# Substitutions in a minibinder against a Sulfuracidifex HEAT repeat protein

Target, a HEAT repeat domain-containing protein from Sulfuracidifex (possibly a single domain of it): MQLGPKTEMGLKELFIANSEDHFLLKLSSQKLSEAGKTEESKIIGDKSMTEFRHARGIFEKLNSYLGEEKLLEWLKEIESMKEDNHRDIFVKYSTIYMLSSFLSEKKVADEIKLSLKEKANSCIPKISDSYEKILNDPNVSLE

Starting minibinder, 64 residues: NVDLSKLDPDQRQYVVIYLSQLGEEPDDSPLFKMTNKELVDYAKNEFGIPEKEIQRVVRRAEKL

Structure prediction before any mutation:
Amino acid sequence: MQLGPKTEMGLKELFIANSEDHFLLKLSSQKLSEAGKTEESKIIGDKSMTEFRHARGIFEKLNSYLGEEKLLEWLKEIESMKEDNHRDIFVKYSTIYMLSSFLSEKKVADEIKLSLKEKANSCIPKISDSYEKILNDPNVSLE
Amino acid sequence: NVDLSKLDPDQRQYVVIYLSQLGEEPDDSPLFKMTNKELVDYAKNEFGIPEKEIQRVVRRAEKL
Repeated sequence: MQLGPKTEMGLKELFIANSEDHFLLKLSSQKLSEAGKTEESKIIGDKSMTEFRHARGIFEKLNSYLGEEKLLEWLKEIESMKEDNHRDIFVKYSTIYMLSSFLSEKKVADEIKLSLKEKANSCIPKISDSYEKILNDPNVSLE
Repeated sequence: NVDLSKLDPDQRQYVVIYLSQLGEEPDDSPLFKMTNKELVDYAKNEFGIPEKEIQRVVRRAEKL
């Protein structure tokens, strides 16, 4: 079955939204834990894992219909996105992390798997840094 | 606001695939043969997903 353009766009937008929400909730959970708010941290962390599972489910559908080659092309497109503000950076690198991580689990060449794992790992500081800047300077991200 | 009674074929494909991944349905899911109303009722009855959430899901696909 071939995906229509609205379906492909919708699934991709859902993947991006779930990836963003996963990291937003994960990092918020970590902040709550550091503040000693253990019950609140667990509730938020559980919600983060729900977003992760949704992102994986959407990825599996995208991969089923498009295949790894098309998703690798999409990853390159995401890597070309502008980094105009802290929220754009956060969304971009959260998505790169999730897509490259999930693709690294698939039947791709070993050198591609290694590259994908390195790419995912390189996203972590960018995700964390942009999150802190959004929290500490929200007026910059609203421009 | 998305009118869920008037989904075009592409929007409908999107809703079906979204719901099928929630239920781990195969690509040949019987959801593809449902009417738009049946899909909305299915989402509500099987997953507790209110109509507003389906509208939000479809709205995200309108960036063409």

The site takes in the target's N-terminal loop (M1 to G4), the helical stretch that follows (P5 to L14), and a helical face bearing H54, G57, I58, K61 and Y65. All structures and binding outcomes here are computed predictions, not measurements. Each mutant is made from the best design so far, the incumbent, and compared with it.

## Binder helix 1 and the following loop

With D10F in place, predicted binding is weaker than for the incumbent, here the starting design. An acid on binder helix 1 becomes an aromatic ring. Neither design can be placed reliably on the target, so contacts cannot explain the loss.

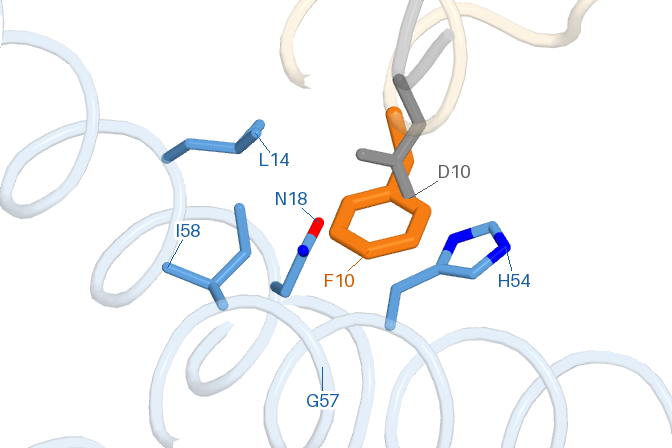
D10F, with the old binder laid onto the new pose, showing the old side chain in gray, the new in orange, and target L14, N18, H54, G57 and I58 in blue. In every panel, a dashed line is a polar contact in that particular model; only those that persist from model to model count as bonds in the text.

The thing to know about Y14H + D27L is that it weakens the predicted interaction. Helix 1 gets a smaller, more polar ring, and a loop acid turns hydrophobic. The docking remains uncertain and offers no explanation. The starting design stays.

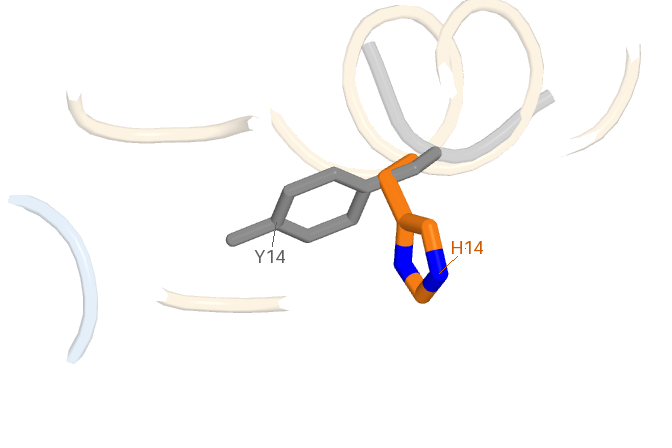
Y14H, with the old binder laid onto the new pose and no target residue near enough to draw.

What happens to predicted binding with Q21E + L22H is that it goes up sharply. The binder now has a well-defined position, in which E21 on helix 1 lies against target G57, I58 and K61, and its neighbor H22 meets target H54. An acid near a lysine and contact between histidine rings could both help, but their effects cannot be separated. Both substitutions carry forward.

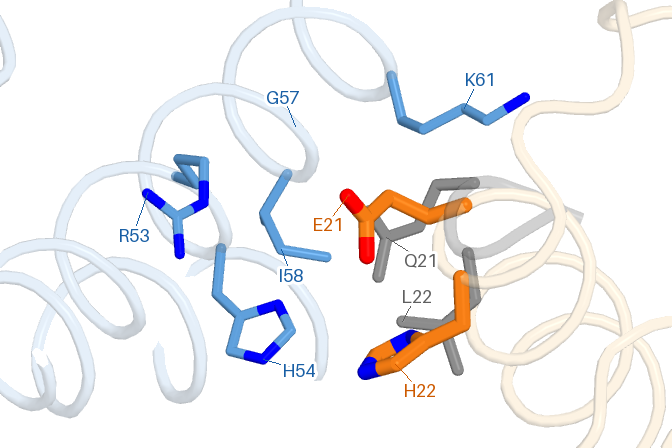
Q21E + L22H beside target R53, H54, G57, I58 and K61.

The computed affinity of E21S, set against the new incumbent, comes out ahead. Where glutamate only rests against target G57 and I58, serine hydrogen-bonds to their backbone, and it still touches target K61. Glycine leaves the target's main chain exposed, which probably suits a small hydroxyl side chain. Binder Q11 loses contact with target K6, but this mutant becomes the incumbent.

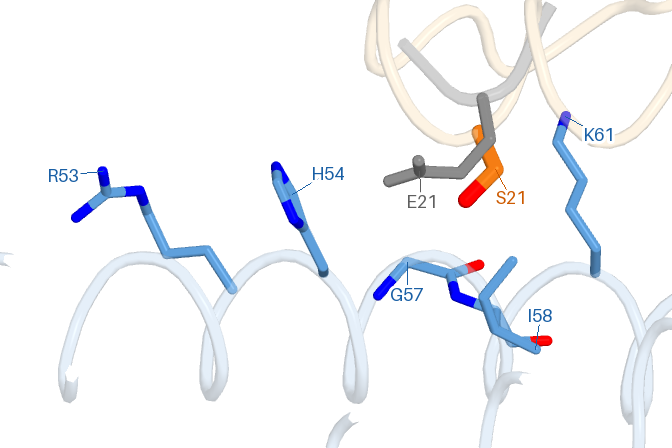
E21S with target R53, H54, G57, I58 and K61.

## Contacts from binder helices 2 and 4

The predicted binding outlook for F32W is strongly negative. Binder F32, on helix 2, touches target M1, whereas the tryptophan mutant has no dependable binding position. The larger ring may fit poorly against the methionine or disturb the binder's own packing. F32 stays.

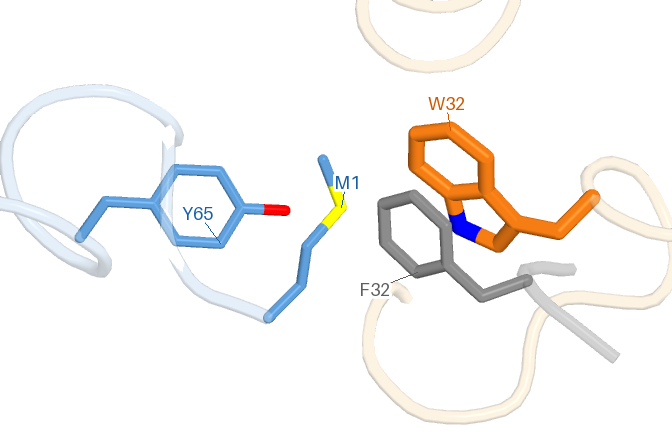
F32W with target M1 and Y65.

With R60G in place, modelled binding is far weaker than for the incumbent. Binder R60, on helix 4, forms a salt bridge with target E13, while glycine makes no lasting contact. Binder S21 also trades its hydrogen bonds to target G57 and I58 for simple contact and leaves target K61, although binder Y14 gains a bond to the backbone of target G10. The missing charge pair is a likely cause, and glycine may also loosen the helix.

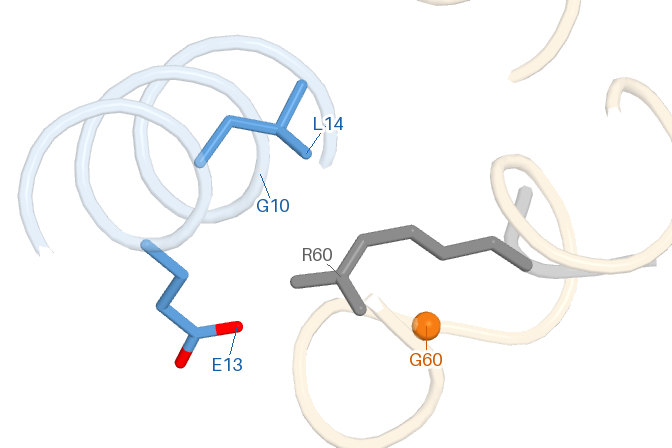
R60G opposite target G10, E13 and L14.

## Helix 1 across the target's helices

Y14S is predicted to weaken the interaction greatly. The binder's tyrosine covers target T7, G10 and L11. Serine keeps the main-chain hydrogen bond and the contact with T7 but reaches neither of the others, suggesting that this patch needs a broad side chain. Binder S20 and S21 also lose hydrogen bonds to target K61 and G57, respectively, and new contacts elsewhere do not compensate.

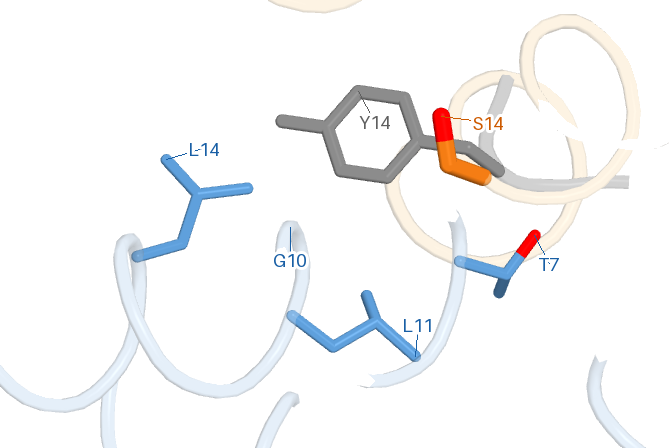
Y14S with target T7, G10, L11 and L14.

With D10E + H22R, expected binding goes down steeply. Binder R22 touches and hydrogen-bonds to target H54, as histidine does. Binder E10 retains aspartate's contacts with target G4 and K6 and its bonds to the backbone of K6 and T7, but loses the side-chain-to-side-chain bond with T7. The salt bridge from binder D8 to target K6 also goes, as does the main-chain bond from binder Y14 to target T7. The longer acid may upset the local spacing, though a cost from arginine cannot be excluded.

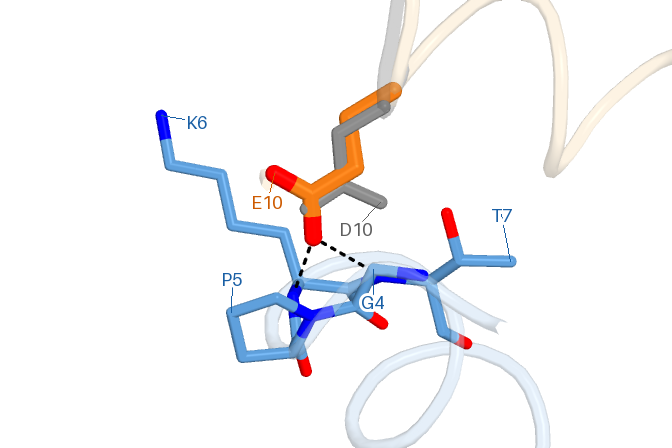
D10E beside target G4, P5, K6 and T7.

The predicted affinity of I17R + S21T comes out far behind the incumbent's. Binder I17 nestles among target L11, K61 and Y65, whereas arginine reaches only Y65, to which it hydrogen-bonds. Binder T21 holds none of serine's contacts. The binder shifts, losing the bonds from its S20 and E25 to target K61. A positive charge beside that lysine, or threonine's extra methyl against the target backbone, could be responsible.

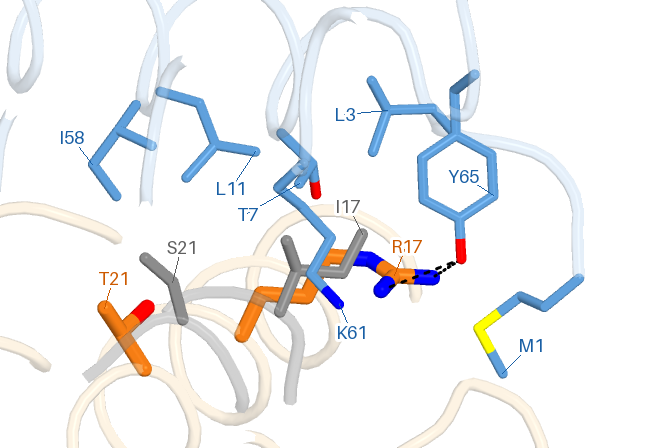
I17R + S21T with target M1, L3, T7, L11, I58, K61 and Y65.

For D10K + S20E, the computed binding outlook is strongly negative. In the incumbent, binder D10 bonds to target K6 and T7, and binder S20 to target K61. The mutant cannot be docked with any certainty. Lysine is probably unwelcome near target K6 and the partial positive charge at the start of a helix, but glutamate's extra length at position 20 may matter too.

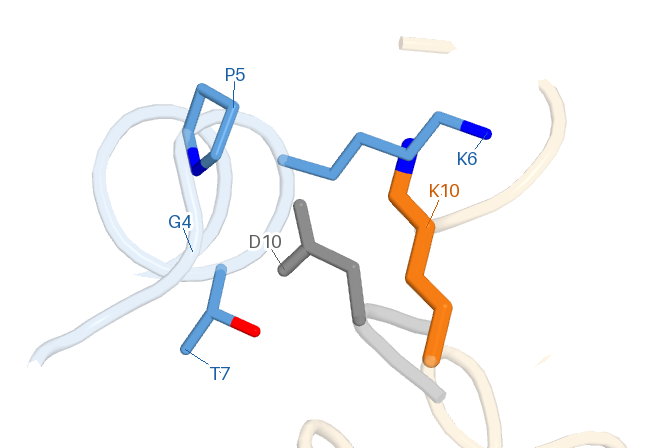
D10K, with the mutant laid onto the earlier design's pose, near target G4, P5, K6 and T7.

## The target's N-terminal loop

With Q13M in place, predicted binding is about the same as for the incumbent. Binder Q13, on helix 1, hydrogen-bonds to target T7 and to the backbone of target Q2 and G4. Methionine gives up those bonds, keeps contact with target L3 and T7, and adds target M1. Hydrophobic contact seems to offset the polar losses. The incumbent keeps Q13.

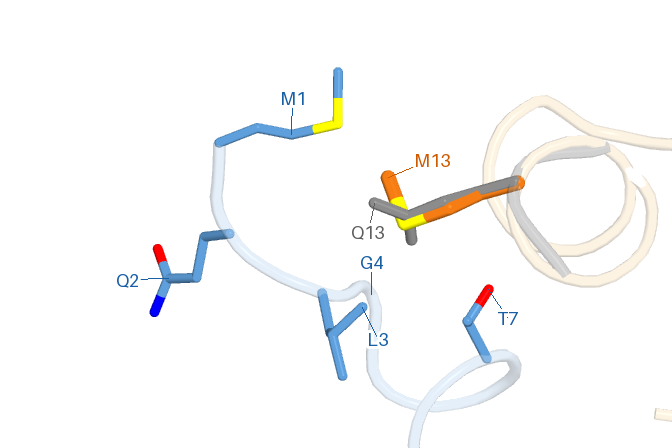
Q13M with target M1, Q2, L3, G4 and T7.

The thing to know about D10W is that it greatly weakens the modelled interaction. Tryptophan still touches target G4 and bonds to target T7 through its own main chain, but aspartate's side-chain bonds to target K6 and T7 disappear. An indole cannot accept hydrogen bonds as a carboxylate does, which probably explains much of the drop. Farther along the helix, binder Y14 and S21 lose their hydrogen bonds as well.

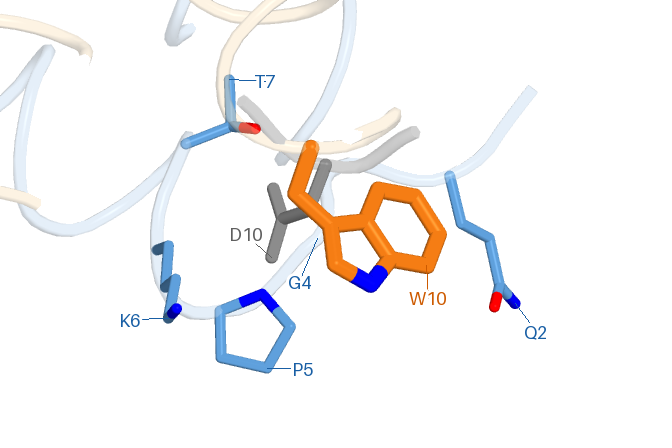
D10W with target Q2, G4, P5, K6 and T7.

## Along binder helix 1

What happens to computed binding with S21W is that it falls a long way. Tryptophan spreads over target H54, G57, I58 and K61 without serine's bonds to the backbone. Binder H22 no longer rests against target H54, and binder D28 loses its links to target K61 and Y65, although binder D27 picks up a salt bridge with K61. The bulky ring appears to prevent the close fit that serine allows.

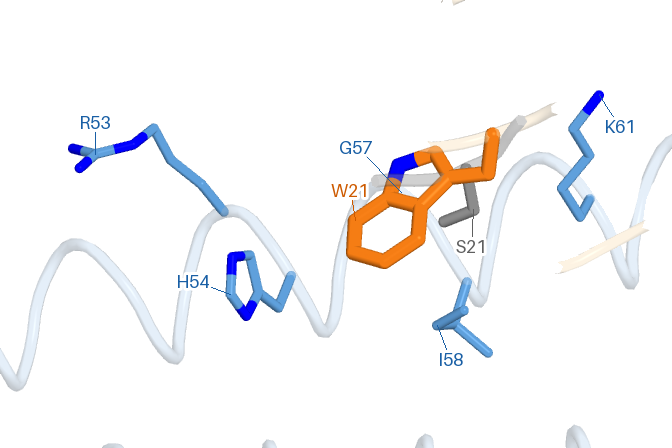
S21W against target R53, H54, G57, I58 and K61.

The expected affinity of D10L, set against the incumbent, comes out far behind. The mutant has no reliable placement, so its contacts cannot be read. Leucine resembles aspartate in shape, but its side chain cannot hydrogen-bond to target K6 and T7, which suggests that shape alone is insufficient here.

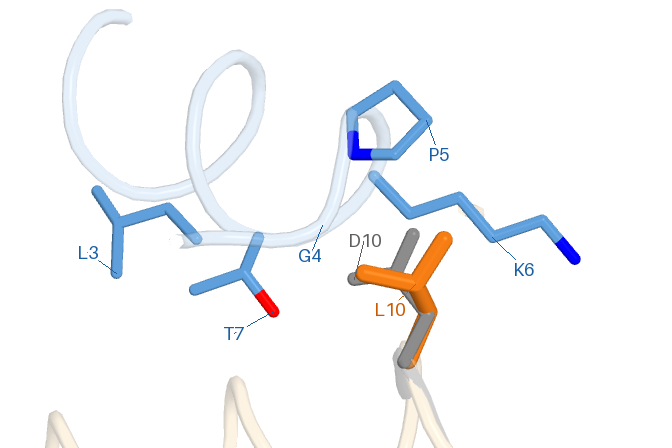
D10L, with the mutant laid onto the earlier design's pose, near target L3, G4, P5, K6 and T7.

The modelled binding outlook for Y18R is strongly negative. Both side chains touch target L14, so that contact alone does not explain the result. Elsewhere, binder S20 and S21 lose their hydrogen bonds to target K61, G57 and I58, while binder D27 gains contacts with target S64 and Y65. An aromatic ring on the leucine may seat helix 1 better than a flexible, charged chain does.

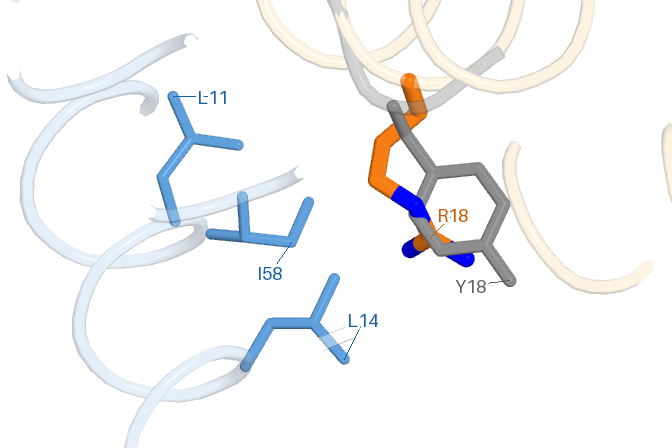
Y18R with target L11, L14 and I58.

With D10E + I17V in place, predicted binding is far weaker than for the incumbent. Binder V17 keeps isoleucine's partners, target L11, K61 and Y65, with less bulk. Binder E10 again loses the side-chain bond with target T7, and the links from binder D8 to target K6 and binder Y14 to target T7 are again disrupted. Binder S20 also loses its bond to target K61. The repeated pattern points toward glutamate, but D10E is never tested alone.

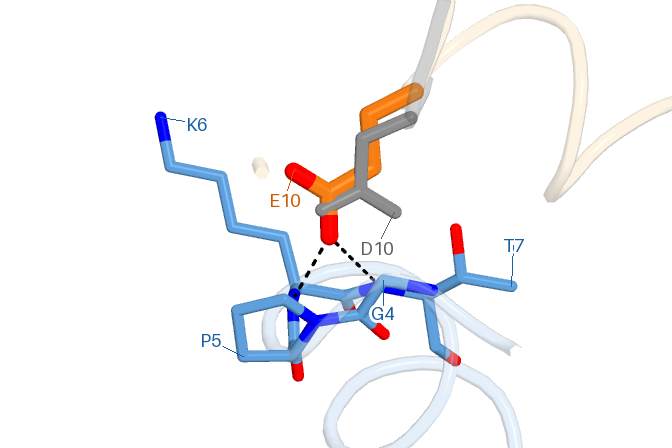
D10E with target G4, P5, K6 and T7.

## The whole interface

The best design carries Q21S + L22H relative to the start, with serine reached by way of glutamate. It has a confidently modelled interface and far stronger predicted binding than the starting design.

Final sequence: NVDLSKLDPDQRQYVVIYLSSHGEEPDDSPLFKMTNKELVDYAKNEFGIPEKEIQRVVRRAEKL

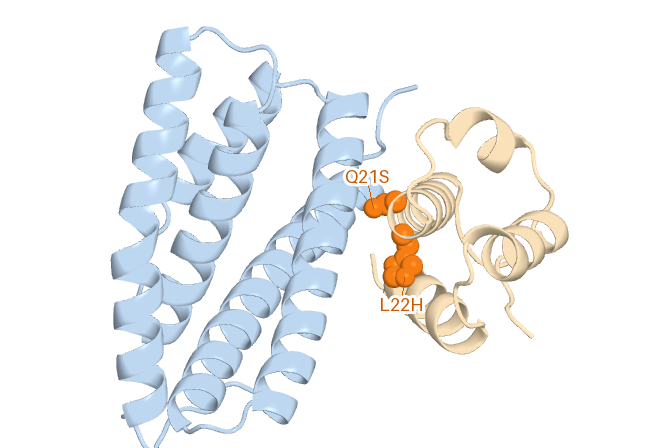
The final complex, with the target in pale blue, the binder in pale orange, and the Q21S + L22H side chains as orange spheres.

The predictions favor a binder that lays one helix across the site, with short polar side chains toward either end. Binder D10 appears to cap the target helix at K6 and T7, and binder S21 bonds to the backbone at target G57 and I58. Beside it, H22 meets target H54, though its separate contribution is unknown.

Between these ends, the predictions favor aromatic and aliphatic residues: binder Y14 over target G10 and L11, binder I17 among target L11, K61 and Y65, and binder Y18 on target L14. Binder position 13 accepts glutamine or methionine. Support comes from binder F32 on target M1 and binder R60 opposite target E13, while binder D8, S20 and D28 supply polar partners for target K6 and K61.

The predictions argue against hydrophobic residues at binder position 10, a large side chain at 21, a small one at 14, arginine at 18, tryptophan at 32 and glycine at 60. Glutamate or lysine at 10, arginine or valine at 17, glutamate at 20, threonine at 21 and arginine at 22 also call for caution, although the evidence against them comes only from paired substitutions.